Q: The target is the flagellar protein FliT from Eubacteriales: MIELANKYKDISLDIINKLKNKDIEEINELLDIRQNILDDVTNSKQFKDILLKENILNIDETIKSLVKEQIESKKEEIKEHNRSKKASMSYINIGKENLNIFNKKV

The starting binder is an antibody Fv: VH: QVQLQQPGTELVNPGASLKMSCKTSGYPFRAYFIHWVKQTPGQGLEWIGAILIRIGSISYSQKFKGKATLTTDTSSSTAYMQLSSLTSEDSAVYYCARIAQYDDSYWGQGTSVTVSS VL: QIVLTQSPSSLAVSVGEKVTLSCKSSQSLFDEDNGKDRLAWYQQKSGRSPKLLLHWASTRQSGVPDRFTGSGSGTDFTLTISSVKAEDLAVYYCQQHNLEPLTFGGGTKLEIK

This is the structural model for those sequences.
């Protein structure tokens, strides 16, 4: 239980580092791993309580902020590039993934 | 299209070790737990443990600690289970599976292990 | 660990009969965070791997016929087959995912007369 929570936190910190370095290639897989841990874990209340003690809510807020920055930065790049308005706005589809560890993904 | 492929039959001598594979395909299985289950006529279905292939996170049933060792090879998308110091009590069918609470589960066809007496 | 006790251990019925299989848990399987019970039902035919029929106690998997229904909560769970067909010859297992180690019931062997 604690070992899995530590790995969950480590994955979350790796996402932050990759976002800060604009290394976006693996972020969707890392988010999938986080969700699959939450889906497969037993004693979900105890696991959630361990994550709260590890400050996971603050880490999740940092991830959300960095993702928002990446989306806004990409929107500006697309506007500068696409004078005919043909460019797709879909770069990172993170809005479909639930980053809140206390709610099931819908 | 999702497949967990296991060798069908293994014949082994008492005291030996056996490492069996579970090769996964058709799904981003690196991001999922692979569970291992033993089935015998007298004991039914017994959970051995689980491993998350991408990060190597491992859980064992207390009964199987020291008997089973779970590993992965992320590059080949394969999970492994090694059974040590085999006895006739280890003769069973061993499954690898993705056991999901929210989605479909996927099971390998099982490896039938026979330890010669 | 959570012990799952299935009853009956075996039964034989005719095609078209209704059967009710019981699974009792030594502890509650209710997951407060998800609002559902962490119980699955599996069907295993001879020489084959287990097949998931139901999860969350009552949620039918895609492709599972409507004649299979799950009910119960907390510690007492039931699998009902409303009109048995010859193809339903199998062993049925309940399985919990609420606490490690994951555990299975001893199974109910369903035979067709």

Where do the two meet?

A: Mainly along target E29 to K48, where a loop from V41 to N43 links helical stretches, and beside the helix carrying target E3, L4, K7 and I11. The heavy chain covers target I11, I33, I37 and the nearby acidic residues, while the light chain meets the target from D40 to K45. Numbering is sequential along each chain, with no antibody scheme applied. All structures and binding effects here are inferred by computation, and none is measured.

Q: What does heavy-chain S57F do in CDR-H2?

A: Predicted affinity rises. The serine only grazes target L4 and K7, whereas phenylalanine rests against target E3 and L4. The ring probably helps by covering nonpolar surface that a small polar side chain leaves exposed. This variant becomes the current lead.

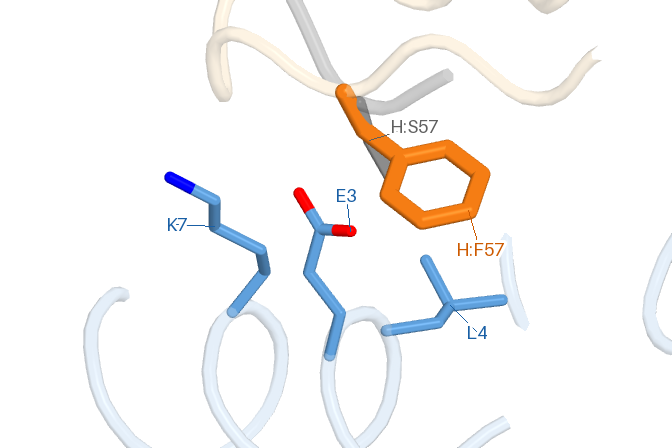
Heavy-chain S57F is shown with target E3, L4 and K7, with the old side chain gray, the new one orange and target residues blue. Here and below, any dashes link polar atoms that lie close in one sampled model; the text goes by what most predictions agree on, which may be fewer bonds.

Q: What about adding heavy-chain A31N/Q101R?

A: Computed binding goes up. In CDR-H1, asparagine keeps alanine's contact with target I33 and its backbone hydrogen bond to target N36, and adds packing and a hydrogen bond with target E29. In CDR-H3, glutamine hardly reaches target D39 in the current lead, but arginine lies against it, forms a salt bridge and hydrogen-bonds to target N36. Elsewhere, light-chain H97 gains a hydrogen bond to target D40, and heavy-chain Y102 comes off target D39. Both new side chains offer donors to an acidic surface, though neither can be credited separately. Both are carried forward.

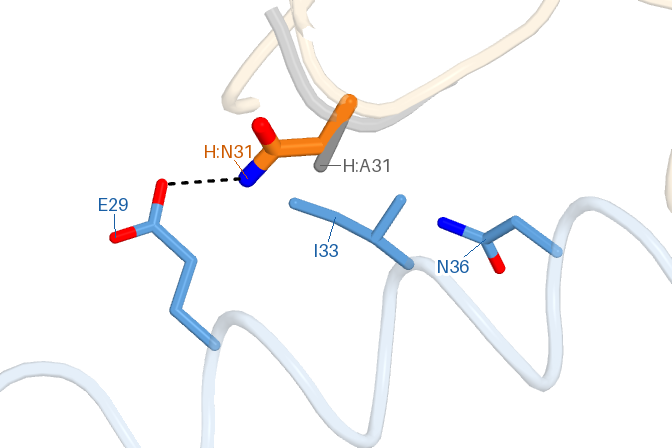
Heavy-chain A31N is shown with target E29, I33 and N36.

Q: How does light-chain D31E fare in CDR-L1?

A: Predicted affinity is about the same. Glutamate keeps aspartate's hydrogen bond to target S44, packs against that serine and reaches target K48 for a salt bridge. Meanwhile, light-chain D33 loses its own hydrogen bond to target S44, which may offset the gain. The current lead stands.

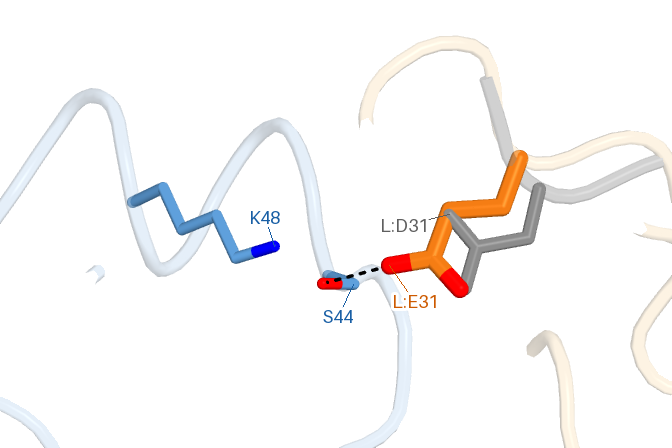
Light-chain D31E appears beside target S44 and K48.

Q: And heavy-chain I55E, in CDR-H2?

A: Computed binding goes down sharply. Isoleucine sits against target K7, I11 and I37. Glutamate keeps the first two contacts and the backbone hydrogen bond to target K7, but loses target I37, and light-chain H97 loses a hydrogen bond to target D40. Putting a carboxylate in this largely nonpolar patch probably strips it of water with little compensation. Isoleucine stays.

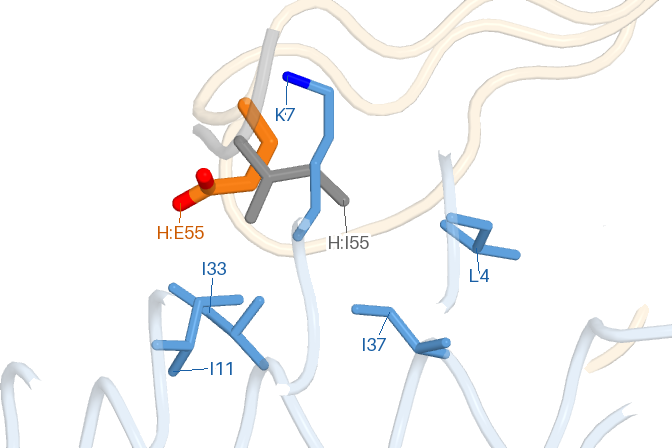
Heavy-chain I55E is drawn among target L4, K7, I11, I33 and I37.

Q: What happens with heavy-chain F57R/light-chain D33V?

A: Predicted affinity falls steeply. Arginine retains phenylalanine's contact with target L4 but not with target E3. Other heavy-chain contacts go too: F33 leaves target L4, R54 loses its salt bridge to target E26, and I55 loses its backbone hydrogen bond to target K7. In CDR-L1, valine trades aspartate's polar bonds for packing against target S44 and K48, while light-chain E32 meets target K45. This variant alone cannot show which substitution does the damage, and the pair is dropped.

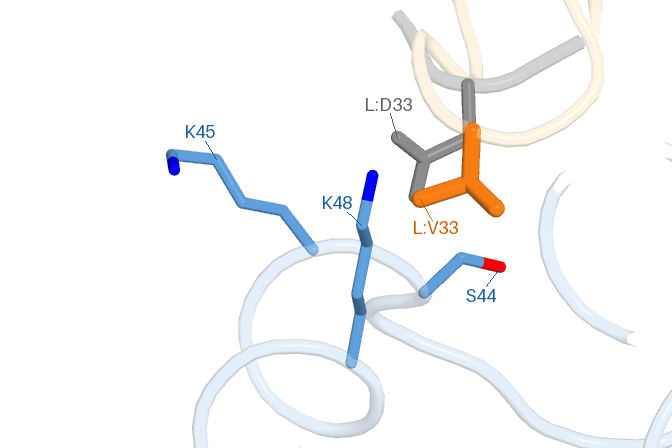
Light-chain D33V is shown with target S44, K45 and K48.

Q: What does light-chain D33V do by itself?

A: Computed binding goes up, making this the current lead. Aspartate hydrogen-bonds to target S44 and the backbone of target K45, and forms a salt bridge with target K48. Valine instead nestles against all three. Light-chain E32 also gains contact with target K45, while light-chain H97 loses a hydrogen bond to target D40. Lysines have long hydrocarbon stems, and covering them may be worth more than polar bonds that compete with water. The result also points to heavy-chain F57R as the likely cause of the pair's decline.

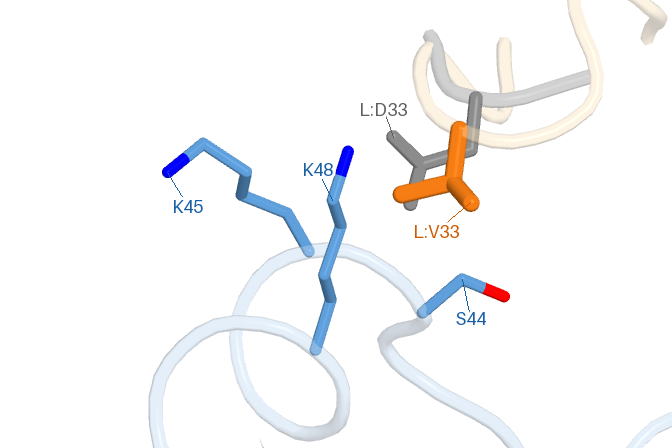
Light-chain D33V appears alongside target S44, K45 and K48.

Q: How about its neighbour, with light-chain N34R?

A: There is no clear change in predicted affinity. Asparagine only brushes target S44, whereas arginine hydrogen-bonds to it and to the backbone of target L38. Heavy-chain R101 also picks up a hydrogen bond to target N36. The cost of holding a flexible side chain still may cancel these gains, and the substitution is not kept.

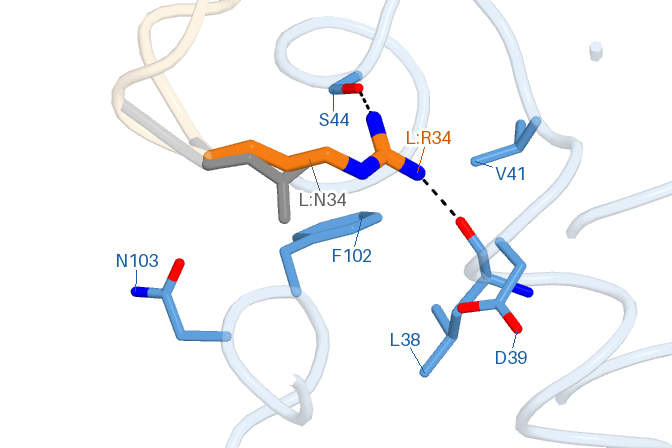
Light-chain N34R is drawn with target L38, D39, V41, S44, F102 and N103.

Q: What comes of heavy-chain Y102N/light-chain Q61V?

A: Computed binding stays about level. In CDR-H3, the tyrosine has no lasting target contact in the current lead, and asparagine adds a hydrogen bond to target D39. Light-chain position 61, in CDR-L2, makes no stable contact as either glutamine or valine. Neither substitution is adopted.

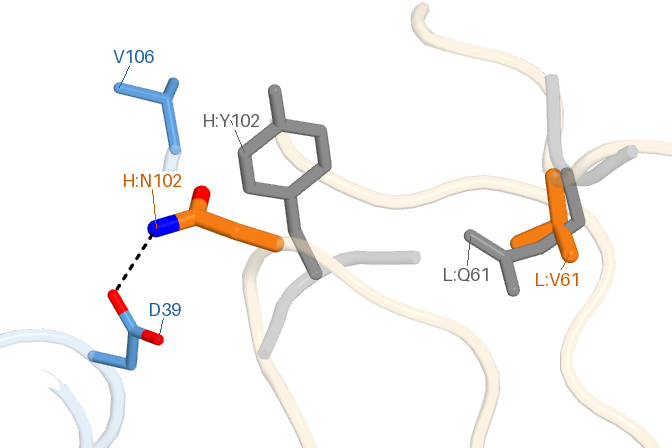
Heavy-chain Y102N/light-chain Q61V is shown with target D39 and V106.

Q: And light-chain N34Y?

A: Predicted affinity holds roughly steady. Tyrosine turns asparagine's faint touch on target S44 into packing and hydrogen-bonds to the backbone of target L38. However, light-chain V33 loses contact with target K48, so the loop may simply exchange one interaction for another. The current lead is unchanged.

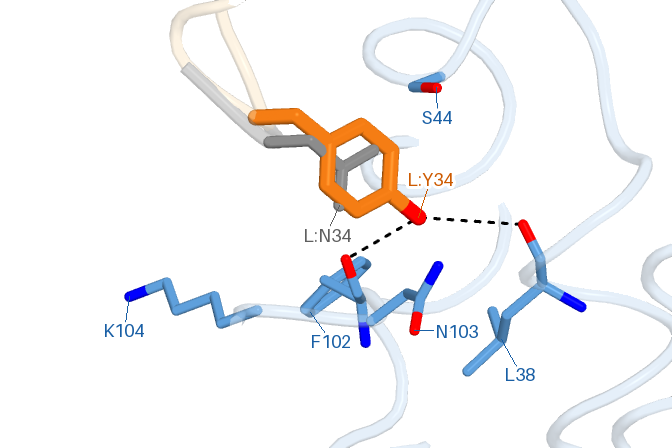
Light-chain N34Y appears with target L38, S44, F102, N103 and K104.

Q: What about heavy-chain Y102N alone?

A: It leaves computed binding essentially where it is. Asparagine again supplies a hydrogen bond to target D39 that tyrosine lacks, and light-chain E32 gains a salt bridge with target K45. These bonds may do little more than replace bonds to water. Tyrosine remains.

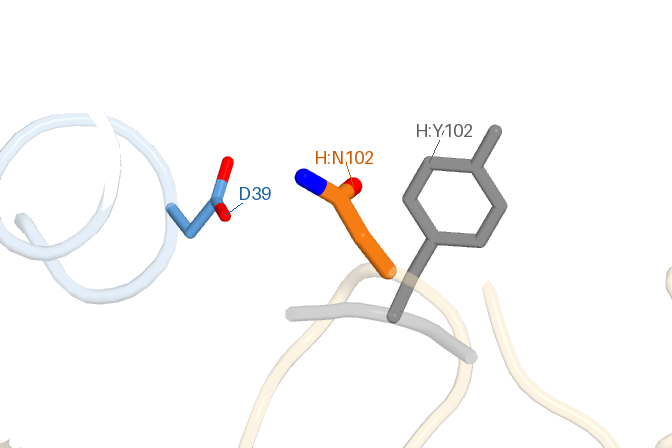
Heavy-chain Y102N is shown beside target D39.

Q: How does heavy-chain I55M compare with the current lead?

A: Predicted affinity falls. Methionine preserves the backbone hydrogen bond to target K7 and the packing against target K7 and I11, but like glutamate it misses target I37. Being nonpolar therefore seems insufficient here. Isoleucine's branched shape probably fits the patch better, and it is retained.

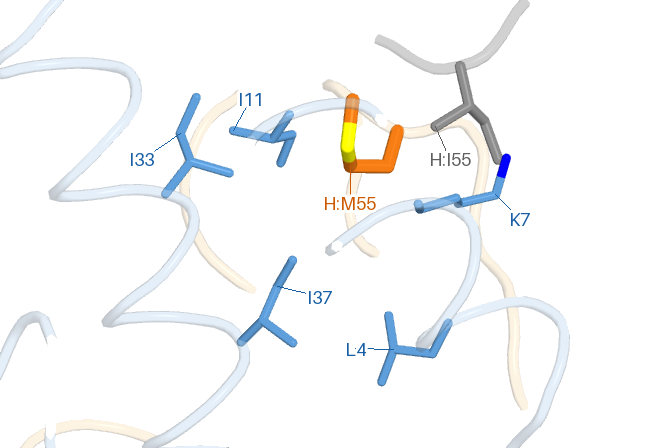
Heavy-chain I55M is drawn among target L4, K7, I11, I33 and I37.

Q: What is the effect of heavy-chain F57L?

A: Computed binding goes down. Leucine touches target E3 but gives up the ring's contact with target L4, and heavy-chain I55 comes away from target I11. Light-chain H97 gains a hydrogen bond to target D40, apparently too little to compensate. The broader ring may both cover the helix and help seat the rest of CDR-H2, so phenylalanine stays.

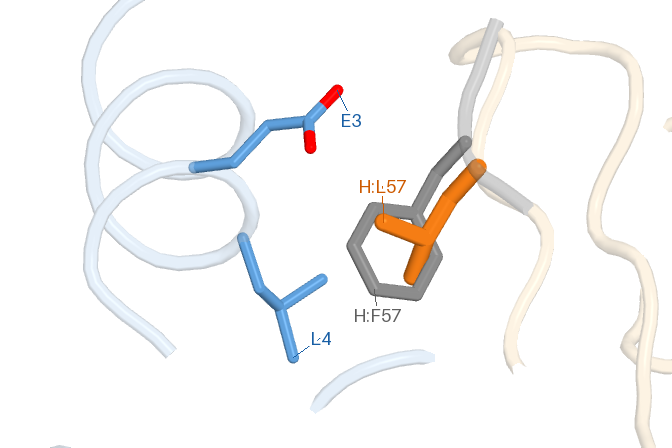
Heavy-chain F57L appears beside target E3 and L4.

Q: And heavy-chain I99K, in CDR-H3?

A: Predicted affinity is much the same. Isoleucine just skims target D40, and lysine skims target D39 and D40 without forming a salt bridge. Heavy-chain R101 shifts its packing from target D39 to target D32. Merely placing a positive charge near these acids seems to add nothing, and the variant is set aside.

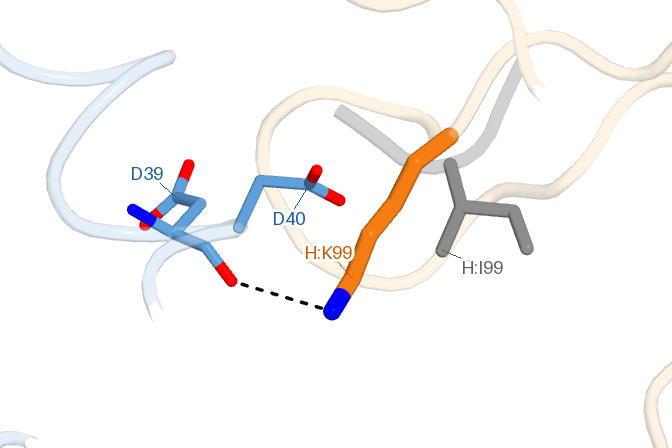
Heavy-chain I99K is shown with target D39 and D40, with the old binder laid onto the new pose.

Q: What does light-chain V33I give?

A: Computed binding shows no real shift. Isoleucine keeps valine's contacts with target S44, K45 and K48 and also reaches target F102, while light-chain H97 gains a hydrogen bond to target D40. Either branched nonpolar residue appears to suit this spot. The current lead keeps valine.

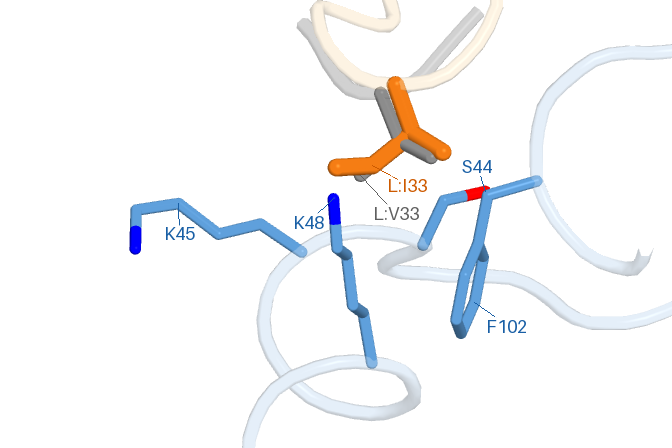
Light-chain V33I is drawn with target S44, K45, K48 and F102.

Q: How does heavy-chain Y102N/light-chain H97D fare?

A: Predicted affinity falls, and the pair is dropped. In CDR-L3, histidine leans on target D40 and hydrogen-bonds to its backbone, whereas aspartate only grazes target T42. Heavy-chain H35 also loses its hydrogen bond to target D40, though heavy-chain R101 gains packing there. Heavy-chain N102 bonds to target D39 as before. Since that substitution is neutral alone, light-chain H97D is the likely cause, perhaps by removing the ring and bringing a negative charge near target D40.

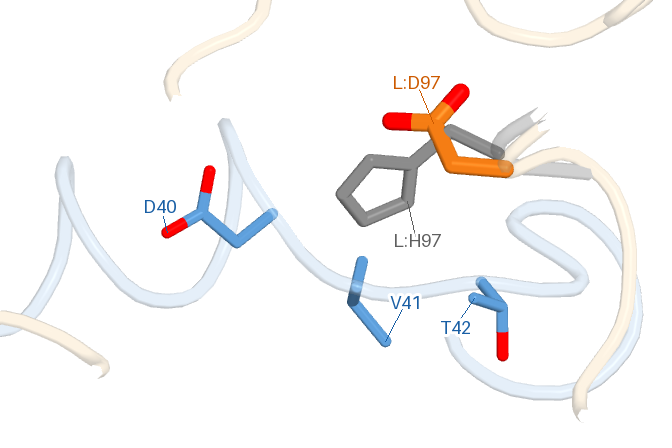
Light-chain H97D appears with target D40, V41 and T42.

Q: What about heavy-chain R101N/light-chain N34S?

A: Computed binding is about unchanged. Asparagine replaces arginine's packing and salt bridge at target D39 with a hydrogen bond to that residue's backbone. Serine loses the marginal contact with target S44, and light-chain H97 gains a hydrogen bond to target D40. The salt bridge thus looks replaceable, at least in this combination. Neither substitution is carried forward.

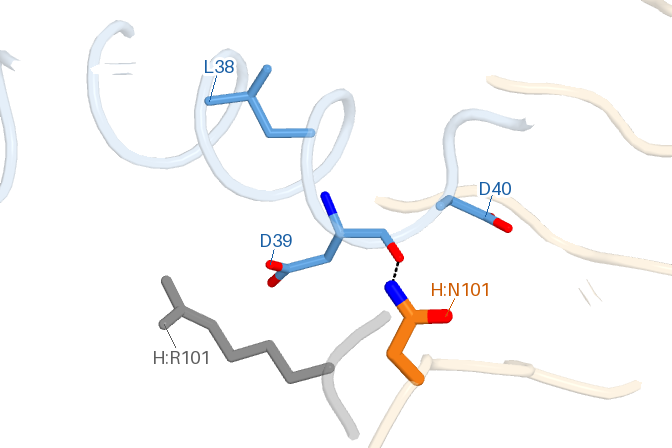
Heavy-chain R101N is shown with target L38, D39 and D40, with the old binder superimposed on the new pose.

Q: And light-chain N98S, in CDR-L3?

A: Predicted affinity neither rises nor falls appreciably. Both residues hydrogen-bond to target N43 backbone to backbone, which probably explains why the swap matters little. Light-chain V33 gains contact with target F102, but the current lead stands.

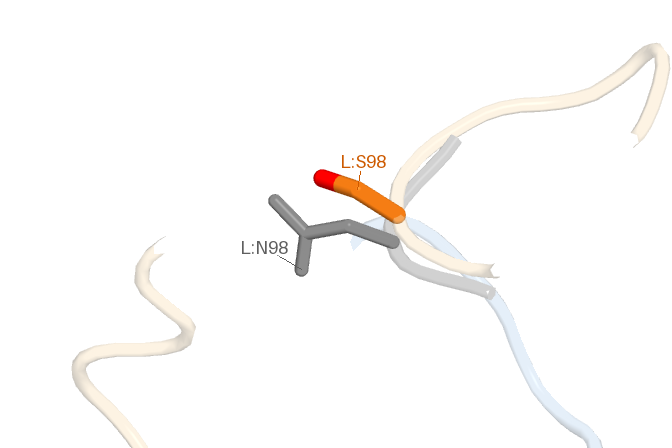
Light-chain N98S is shown with no target residue near enough to draw.

Q: What happens with heavy-chain Y102N/light-chain N34Y?

A: Computed binding remains comparable, so the pair is not kept. The new asparagine only brushes target D39, where the old tyrosine has no stable contact. The light-chain tyrosine rests on target V106, in place of asparagine's slight touch on target S44, and light-chain H97 gains a hydrogen bond to target D40. Neither substitution keeps the hydrogen bond it makes alone, suggesting that those bonds are loosely held.

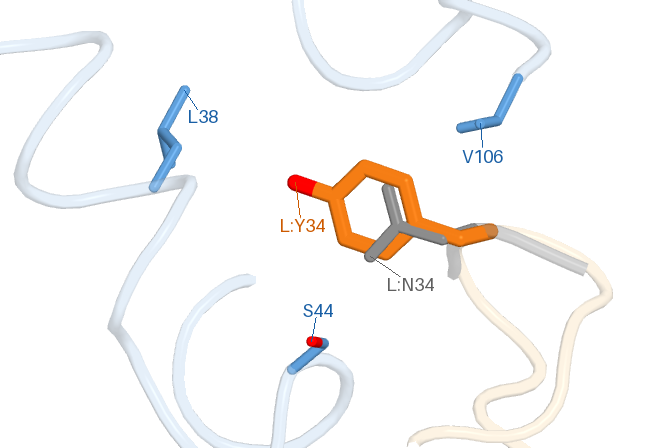
Light-chain N34Y is drawn with target L38, S44 and V106.

Q: Which design comes out best overall?

A: The one carrying heavy-chain A31N/S57F/Q101R and light-chain D33V. Its predicted affinity is far above that of the start, and its interface is modelled with confidence.

Its sequence is: VH: QVQLQQPGTELVNPGASLKMSCKTSGYPFRNYFIHWVKQTPGQGLEWIGAILIRIGFISYSQKFKGKATLTTDTSSSTAYMQLSSLTSEDSAVYYCARIARYDDSYWGQGTSVTVSS VL: QIVLTQSPSSLAVSVGEKVTLSCKSSQSLFDEVNGKDRLAWYQQKSGRSPKLLLHWASTRQSGVPDRFTGSGSGTDFTLTISSVKAEDLAVYYCQQHNLEPLTFGGGTKLEIK

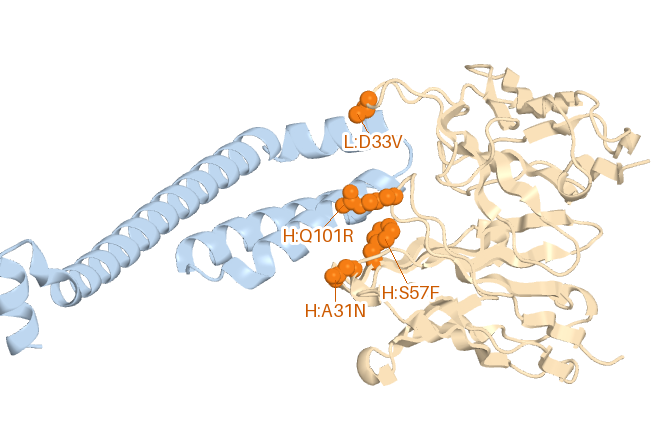
The whole final complex is shown with the target pale blue, the binder pale orange and the side chains that differ from the start as orange spheres.

Q: What does this target want from a binder?

A: The predictions favor well-fitted nonpolar side chains on both sides of a polar centre. On one side, they favor an aromatic ring at heavy-chain 57 against target E3 and L4, and isoleucine at heavy-chain 55 against target K7, I11 and I37. On the other, they favor valine or isoleucine at light-chain 33 against target S44, K45 and K48, even over an aspartate that forms a salt bridge.

In the centre, they favor keeping light-chain H97, which engages target D40 together with heavy-chain H35. Heavy-chain N31 and R101, facing target E29 and D39, help as a pair, though the arginine appears replaceable.

They disfavor glutamate or methionine at heavy-chain 55, leucine and probably arginine at heavy-chain 57, and probably aspartate at light-chain 97. Extra polar bonds from light-chain 31 and 34 or heavy-chain 102 bring no clear computed gain.